Fitting a minibinder to a universal stress protein

A binder for this site has to satisfy two kinds of chemistry at once. The target, a universal stress protein from Roseateles, presents a helix beside a beta strand, with oily leucines and phenylalanines set among glutamines and charged side chains. Covering the oily groups is generally favorable, but it also strips water from their polar neighbors, which then need new partners.

The target sequence, possibly one domain of the protein, is: MCEAILVPIDGSRSSDAGLACALRLAGAMKARLVLLNVIDVEPLFLQTAGDFQEHRQSLRDYGQELLAKAALEAQRQGVQVSFFMHETVESNAASIIVAQAVAQHCGLIVLGTHGRRNPSKLLLGGDAQLVLRDSAVPVLFVRSIPPHEASPRSTR

The starting design is a 92-residue minibinder: SLSFKLGYPGEKYPYEIRLEGDEFIINFAGEKNIIPKENVDQAIDYAKMAKIIVKEYIEDVKDDEDYKEEYKELKDALKKLENLLKKLKKMQ

Computed backbone of the complex, before any changes:
Amino acid sequence: MCEAILVPIDGSRSSDAGLACALRLAGAMKARLVLLNVIDVEPLFLQTAGDFQEHRQSLRDYGQELLAKAALEAQRQGVQVSFFMHETVESNAASIIVAQAVAQHCGLIVLGTHGRRNPSKLLLGGDAQLVLRDSAVPVLFVRSIPPHEASPRSTR
Amino acid sequence: SLSFKLGYPGEKYPYEIRLEGDEFIINFAGEKNIIPKENVDQAIDYAKMAKIIVKEYIEDVKDDEDYKEEYKELKDALKKLENLLKKLKKMQ
């Protein structure tokens, strides 16, 4: 029934856990994977046009690396994959995520509970809460287990 | 024309970027994206991602005597991607 799974990625531990979960689901369901990186350039602390462009380019370079590496992993597992990059300066990543799921005919969004910039104190990051509110399709939230809770002495 | 292609016909995901008329045709991992020529920044993003992917393939095979022909093909593909990026950046 689900033919496509949307996975927003930002390099955080929870988005990495989300990606791993989505790869397993896509394999089991024979669904395609749709990767999305949202570049959120916040202008409040950027004082010059040069700082803005340098920060913007840094975020684009990082997103390119994340998407390429994730696409390679999907290919190695035999999962059909596409990837998209969207930029915003208005901190509207959730609306971009919801819209992309519609545009790509996704039947599921797999989302980490916390993003790259989210405080660890919150149960869900702000973007995750807005996706939960606004999504027209099921949303699977994935939480990464902090290393000290999972296995504090296991390094092998 | 502006074009890049890597992959086995029928056995491997093709990676393709080409300019056809007023549109970039981008086929990555079996998914086709069509980008208007005016949005060349997006085409540059995909070309840079293809470059990362090709570099990873090169690392996978570079010291393996059984894959010397693939290594040569990948090195040639990398040069083509670098030339494509130069041309795309002039279009910005």
């Amino acid at each position: 029934m689900c033919e496509a799974i949307l996975v927003p990625i930002d390099g955080s531990r929870s988005s990495d856990a989300g990606l791993a979960c989505a790869l397993r689901l896509a394999g089991a369901m024979k669904a395609r994977l749709v990767l999305l990186n949202v570049i959120d350039v916040e202008p409040l602390f950027l004082q010059t046009a040069g700082d803005f462009q340098e920060h913007r380019q840094s975020l684009r370079d990082y997103g390119q690396e994340l998407l390429a590496k994730a696409a390679l992993e999907a290919q190695r597992q035999g999962v059909q994959v596409s990837f998209f990059m969207h930029e915003t300066v208005e901190s509207n990543a959730a609306s971009i995520i919801v819209a992309q799921a519609v545009a790509q005919h996704c039947g599921l969004i797999v989302l980490g509970t916390h993003g790259r910039r989210n405080p660890s104190k919150l149960l869900l990051g702000g973007d995750a809460q807005l996706v939960l509110r606004d999504s027209a399709v099921p949303v699977l939230f994935v939480r990464s287990i902090p290393p000290h809770e999972a296995s504090p002495r296991s390094t092998r | 024309s502006l074009s890049f292609k890597l992959g086995y016909p029928g056995e491997k995901y093709p990676y393709e970027i080409r300019l056809e008329g007023d549109e970039f045709i981008i086929n990555f991992a079996g998914e086709k994206n069509i980008i208007p020529k005016e949005n060349v920044d997006q085409a540059i993003d995909y070309a840079k991602m293809a470059k990362i992917i090709v570099k990873e393939y090169i690392e996978d095979v570079k010291d393996d005597e059984d894959y010397k022909e693939e290594y040569k093909e990948l090195k040639d593909a990398l040069k083509k991607l670098e030339n494509l990026l130069k041309k795309l950046k002039k279009m910005q």

All structures here are computed, and every verdict on binding is a prediction from a modeled interface, not a measurement.

At the start, the binder's first helix makes most of the contacts, with help from a loop and several strands. Each candidate makes one or two substitutions in the current lead, meaning the best binder so far, and is compared with it.

The first candidate changes tyrosine 13 to aspartate and tyrosine 15 to asparagine. The predicted change in binding is essentially none. The binder's Tyr13, in a loop, rests against target Gln75, and its Tyr15, on the second strand, hydrogen bonds to the same residue. Neither shorter replacement keeps a lasting contact, and binder Ile53 also leaves target Leu72. The contacts do not explain why these losses are tolerated. The starting design remains the current lead.

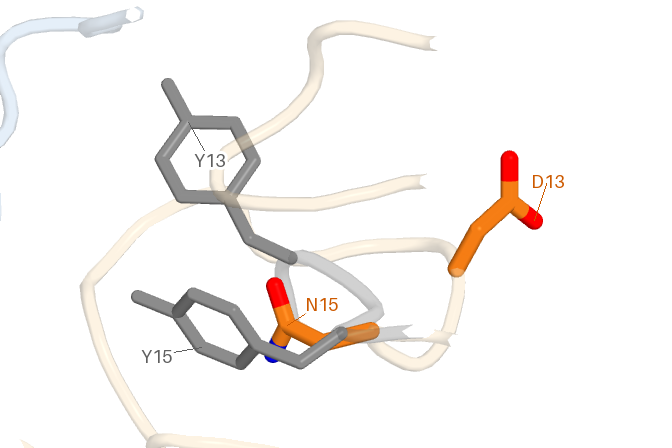
Tyrosine 13 to aspartate and tyrosine 15 to asparagine, with the old binder laid onto the new pose, old side chains gray and new ones orange; target residues, blue in close-ups, are too distant to appear here. The close-ups each come from a single predicted structure, whose polar contacts are dashed; a bond that most other predictions lack is treated as absent in the text.

Now, when it comes to methionine 49 to leucine, predicted binding gets worse. Met49 reaches from the binder's first helix to the target's Gln64, Leu67 and Phe83. With leucine, the binder cannot be placed reliably on the target. Both side chains are hydrophobic, so shape may be the issue: methionine is long and flexible, while leucine is shorter and branched.

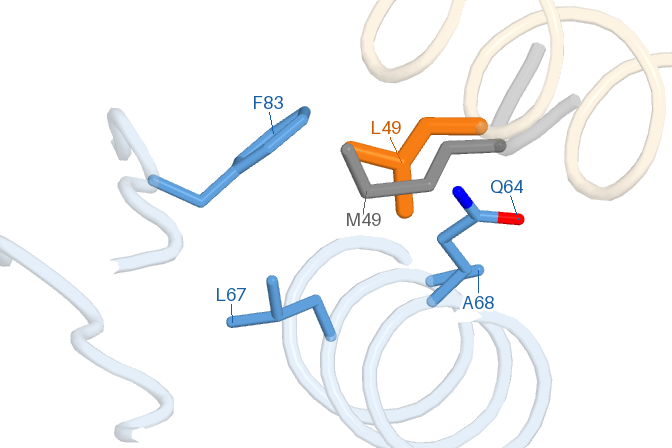
Methionine 49 to leucine, with target Gln64, Leu67, Ala68 and Phe83.

For lysine 12 to glutamate, predicted affinity is compromised. This binder loop residue has no persistent target contact, yet reversing its charge leaves the binding arrangement uncertain. Direct contacts offer no explanation.

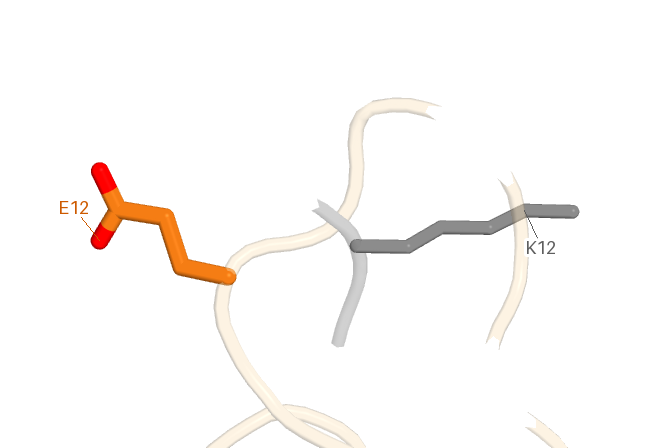
Lysine 12 to glutamate, laid onto the earlier design's pose, with no target residue near enough to draw.

With tyrosine 13 to methionine in place, modeled binding falls. The loop gives up the ring that lies against target Gln75, and no dependable pose emerges. Losing the ring cannot be the whole story, since the first candidate loses it too without a penalty.

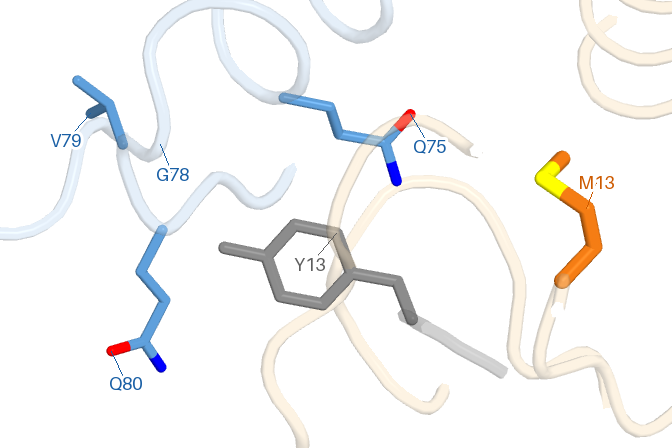
Tyrosine 13 to methionine, laid onto the earlier design's pose beside target Gln75, Gly78, Val79 and Gln80.

Changing tyrosine 13 to histidine brings a decline in predicted affinity from the current lead. Histidine is still aromatic, but smaller and more polar, and may suit the surface around target Gln75 less well. The modeled complex is too uncertain to confirm that.

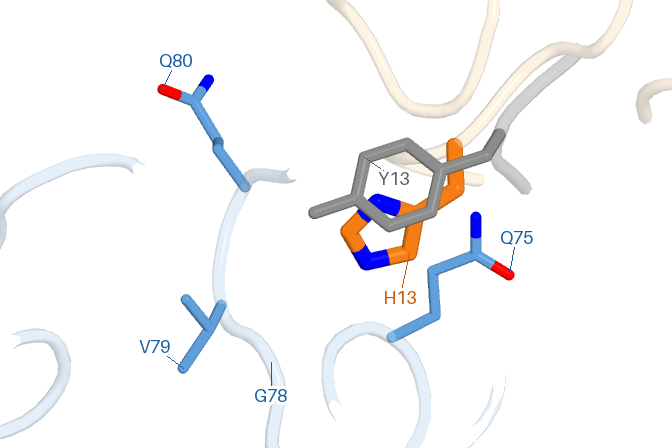
Tyrosine 13 to histidine, with target Gln75, Gly78, Val79 and Gln80.

Pairing phenylalanine 28 to tryptophan with aspartate 45 to serine seems to hurt predicted binding. Phe28, on the binder's third strand, sits against target Phe83. Asp45, on its first helix, forms a salt bridge with target Arg60, hydrogen bonds to target Gln64 and touches target Met85. The candidate has no trustworthy pose, and either the bulkier ring or the missing charge could be responsible.

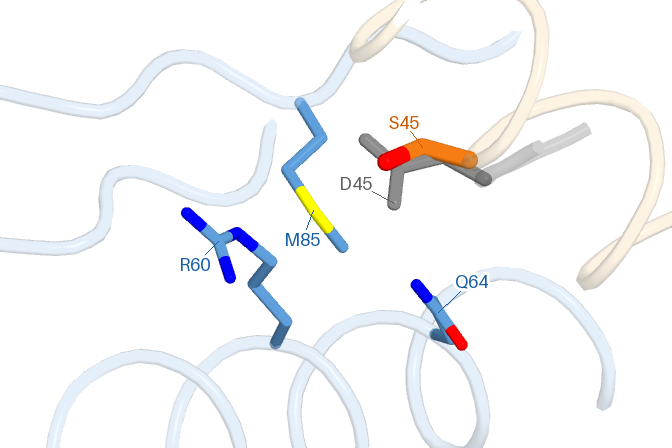
Aspartate 45 to serine, with target Arg60, Gln64 and Met85.

For aspartate 45 to tyrosine, the computed change in binding is a decrease. This time the helix position is tested alone. A large neutral ring replaces a compact acid, and the binder's placement becomes unclear. A likely reason is that tyrosine, like serine, cannot balance the positive charge of target Arg60.

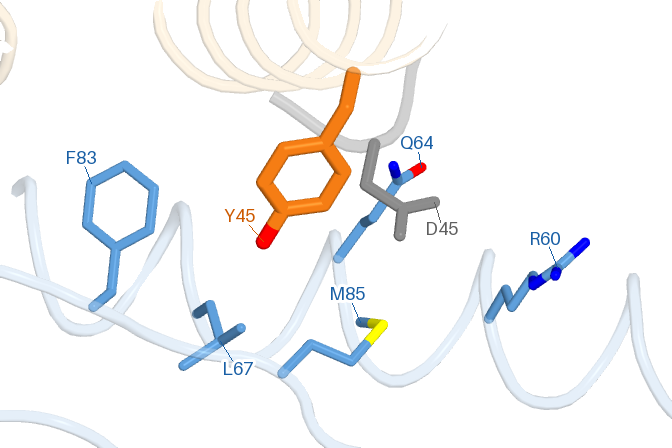
Aspartate 45 to tyrosine, with target Arg60, Gln64, Leu67, Phe83 and Met85.

When it comes to tyrosine 46 to methionine, binding is expected to get worse. Tyr46, on the binder's first helix, both leans on target Phe83 and hydrogen bonds to its backbone. Methionine offers neither a ring nor a hydroxyl, which may be why no convincing complex results.

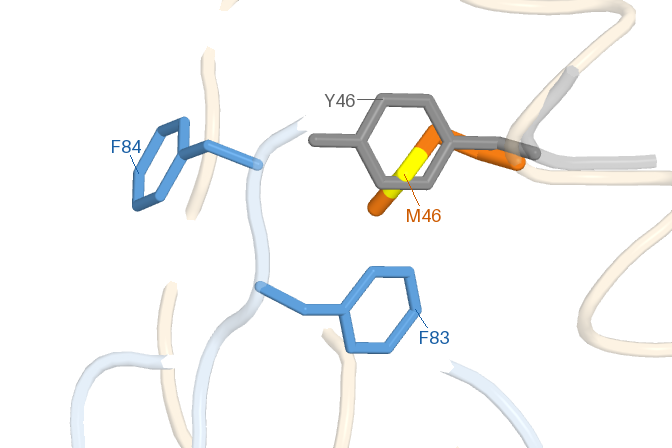
Tyrosine 46 to methionine, with target Phe83 and Phe84.

Glutamate 31 to methionine, together with aspartate 45 to serine, leaves predicted affinity compromised. Glu31, on the binder's fourth strand, lies against target Ser82, and the new contacts cannot be read with confidence. Every candidate lacking the binder's Asp45 has fared worse, which casts suspicion on the lost salt bridge, although this pair does not separate the two effects.

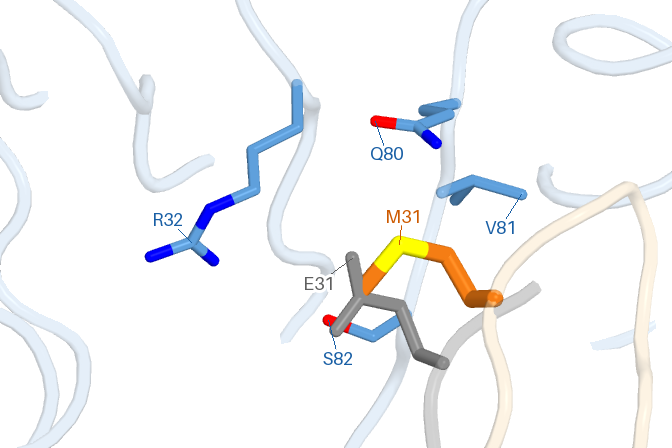
Glutamate 31 to methionine, with target Arg32, Gln80, Val81 and Ser82.

With tyrosine 15 to phenylalanine in place, computed binding falls. The substitution removes only the hydroxyl that links this strand residue to target Gln75, and the pose becomes unreliable. That bond may matter in this setting, but the first candidate manages without it, so it does not look indispensable. The starting design is still the current lead.

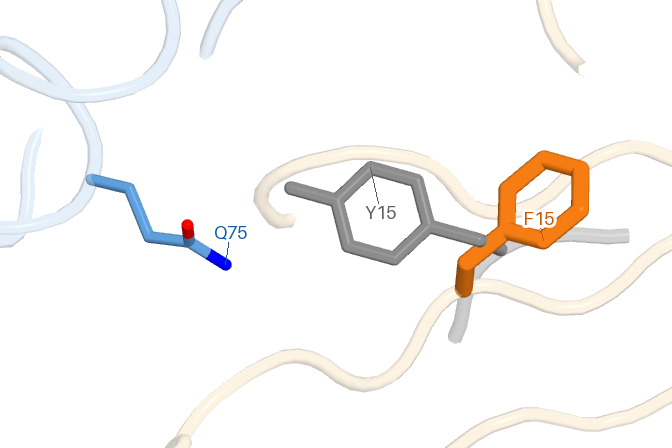
Tyrosine 15 to phenylalanine, with target Gln75.

Glycine 7 to lysine plus tyrosine 13 to tryptophan brings a large improvement in predicted affinity over the current lead. Binder position 7, in a loop, has no lasting target contact before or after. The binder's Trp13, however, spreads across the target's Gln75, Gly78, Val79 and Gln80, and adds a backbone hydrogen bond to Gln75. Binder Glu11 and Tyr15 now press against that glutamine too, and binder Ala29 forms a backbone-to-backbone hydrogen bond with target Val81. Meanwhile, binder Tyr57 loses its hydrogen bond to target Gln75.

Tryptophan's broad double ring plausibly covers this patch better than the smaller residues tried there, but neither substitution is tested alone, so the credit belongs to the pair. Both are carried forward in the new lead.

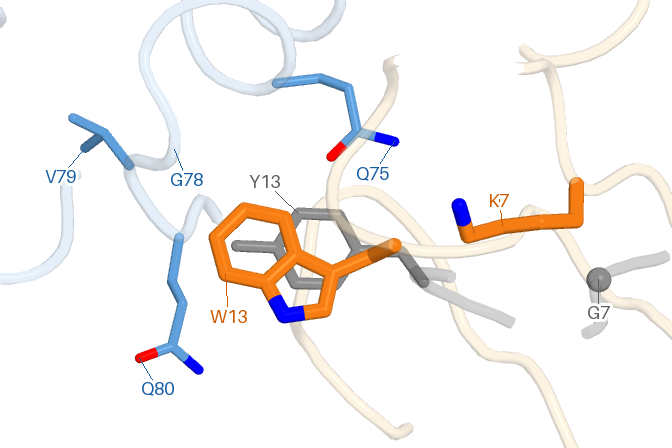
Tyrosine 13 to tryptophan and glycine 7 to lysine, with target Gln75, Gly78, Val79 and Gln80.

Combining lysine 48 to histidine with glutamate 56 to tyrosine seems to hurt modeled binding. Both sit on the binder's first helix. Lys48 lies along target Gln64, which the shorter histidine only grazes. At binder position 56, tyrosine stays against target Leu72 but trades a salt bridge with target Lys69 for a hydrogen bond to target Glu65. Reduced packing, lost charge pairing or both could account for the result.

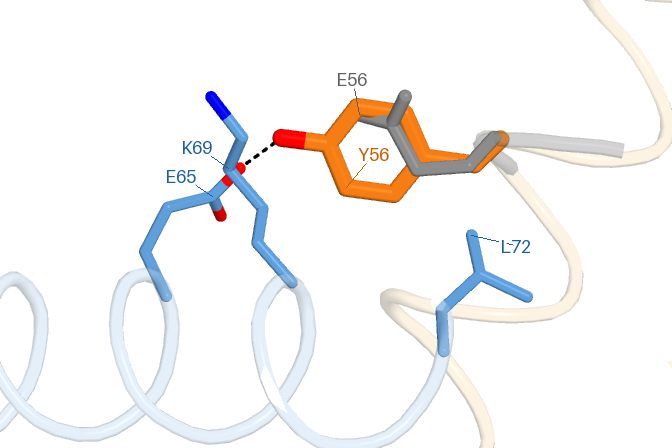
Glutamate 56 to tyrosine, with target Glu65, Lys69 and Leu72.

For tyrosine 67 to lysine, the predicted change in binding is an increase. Neither residue makes a sustained target contact from this binder loop, so the contacts do not explain the gain. An indirect effect on loop shape or overall charge is possible. Lys67 joins the current lead.

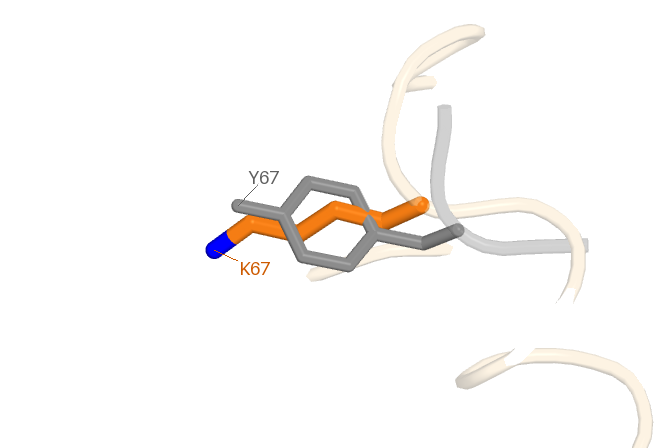
Tyrosine 67 to lysine, with no target residue near enough to draw.

Now, with glutamate 11 to glutamine and glutamate 31 to threonine, predicted binding gets worse. In the binder's loop, Gln11 still touches target Gln75 but lacks the salt bridge that Glu11 makes with target Arg76 in the current lead. On the fourth strand, binder Thr31 stays against target Val81 and hydrogen bonds to its backbone, but leaves target Ser82. Binder Lys12 also comes to rest on target Gly78. The gains apparently fail to repay the losses, though neither substitution can be singled out.

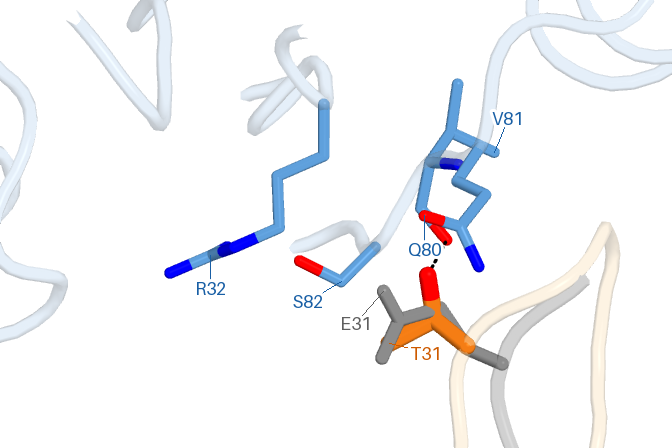
Glutamate 31 to threonine, with target Arg32, Gln80, Val81 and Ser82.

For lysine 12 to glutamate with asparagine 27 to tyrosine, computed affinity is compromised. The binder's Lys12 only brushes target Gln75 and Gly78, and glutamate brushes Gly78 alone. Position 27, on the binder's third strand, holds no steady contact either way. Elsewhere, binder Tyr15 gains a hydrogen bond to target Gln75, while binder Glu31 slips off target Ser82. The result echoes the earlier charge reversal at position 12, but these small shifts give no clear cause.

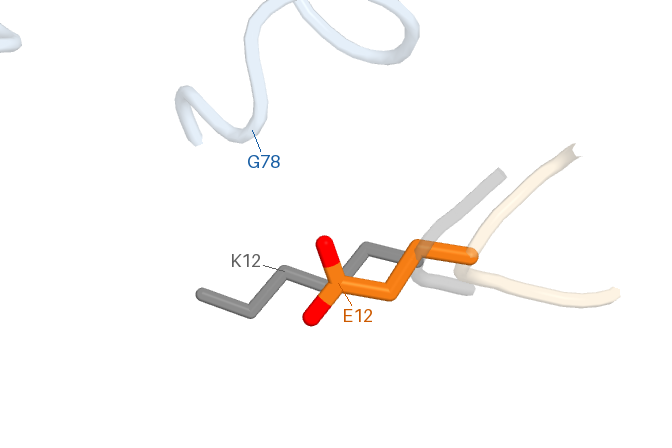
Lysine 12 to glutamate, with target Gly78.

With asparagine 27 to tyrosine and glutamate 73 to lysine in place, predicted binding falls. Neither the strand position nor position 73, on the binder's second helix, engages the target consistently before or after. The contacts leave this loss unexplained.

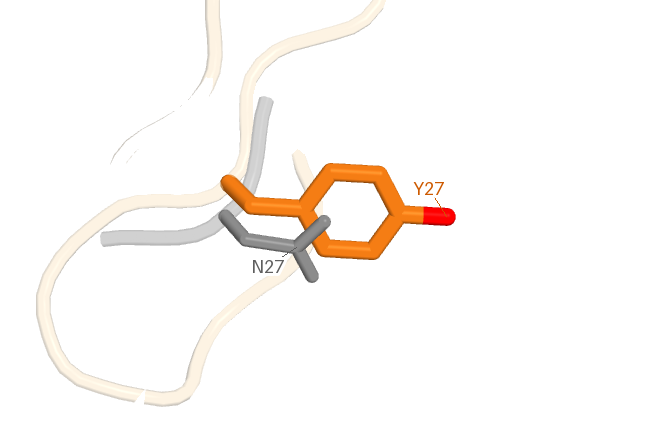
Asparagine 27 to tyrosine, with no target residue close enough to show.

Tyrosine 57 to phenylalanine brings a steep decline in predicted affinity from the current lead. Either ring reaches from the binder's first helix to target Leu72, and binder Tyr15 even gains a hydrogen bond to target Gln75. It is tempting to blame the loss of Tyr57's own bond to that glutamine, but it had already disappeared when Lys7 and Trp13 entered the binder. The hydroxyl appears to matter in a way these contacts do not capture.

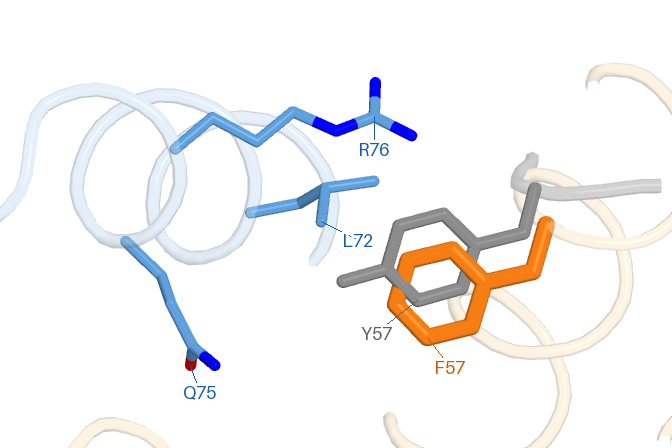
Tyrosine 57 to phenylalanine, with target Leu72, Gln75 and Arg76.

Phenylalanine 28 to glutamine seems to help predicted binding. From the binder's third strand, glutamine keeps the contact with target Phe83, adds one with target Ser82 and hydrogen bonds to the Phe83 backbone. An amide can satisfy a strand's exposed backbone as a phenyl ring cannot, which may explain the gain. The whole pose also shifts: binder Tyr15 meets target Phe83, binder Asn33 meets target Phe84, and binder Asp41 forms a salt bridge with target Arg56. In exchange, binder Trp13 lets go of target Gln75 and Gly78. This candidate becomes the current lead.

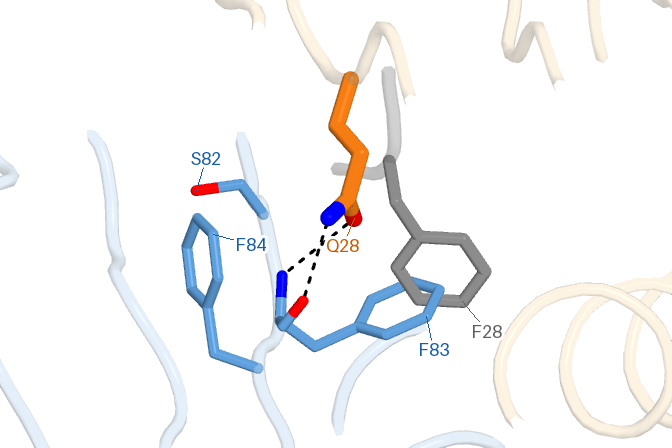
Phenylalanine 28 to glutamine, with the old binder laid onto the new pose beside target Ser82, Phe83 and Phe84.

That design is the best overall, with a confidently modeled interface and far better predicted binding than the start. It carries glycine 7 to lysine, tyrosine 13 to tryptophan, phenylalanine 28 to glutamine and tyrosine 67 to lysine.

Its sequence is: SLSFKLKYPGEKWPYEIRLEGDEFIINQAGEKNIIPKENVDQAIDYAKMAKIIVKEYIEDVKDDEDKKEEYKELKDALKKLENLLKKLKKMQ

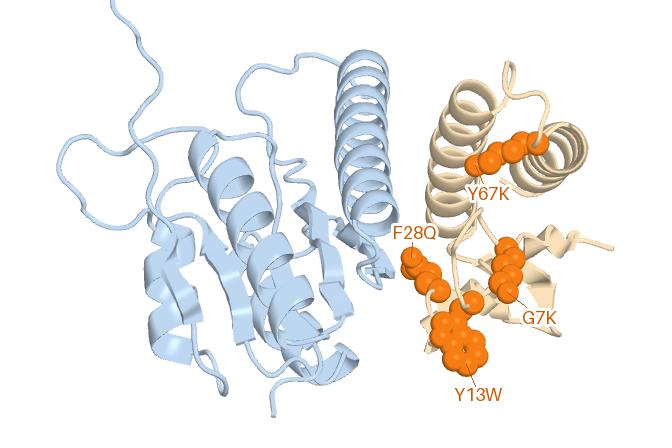
The whole final complex, with the target pale blue, the binder pale orange and side chains that differ from the start as orange spheres.

For this target, the predictions favor a binder helix with a hydrophobic center and acidic flanks. In the center, flexible Met49 and the isoleucines at 52 and 53 cover the patch around the target's Leu67, Ala68 and Phe83. On the flanks, binder Asp41 and Asp45 pair with target Arg56 and Arg60, while binder Glu56 and Asp60 pair with target Arg76. Tyrosine is favored at binder positions 46 and 57, where it combines packing with hydrogen bonding, in the final model to the target's Met85 backbone and Gln75, respectively.

Beside the target's strand, the predictions prefer glutamine to phenylalanine at binder position 28, probably because it can both pack and bond to backbone. They also favor the binder's Trp13 and Lys7 as a pair, and its Lys67, although none of these is among the final pose's main contacts.

The substitutions to avoid, going by the predictions, are leucine at binder position 49, methionine at 46, methionine or histidine at 13, glutamate at 12, phenylalanine at 15 and especially phenylalanine at 57. Replacing an acid that pairs with one of the target's positive charges also looks risky, with the clearest evidence at the binder's Asp45.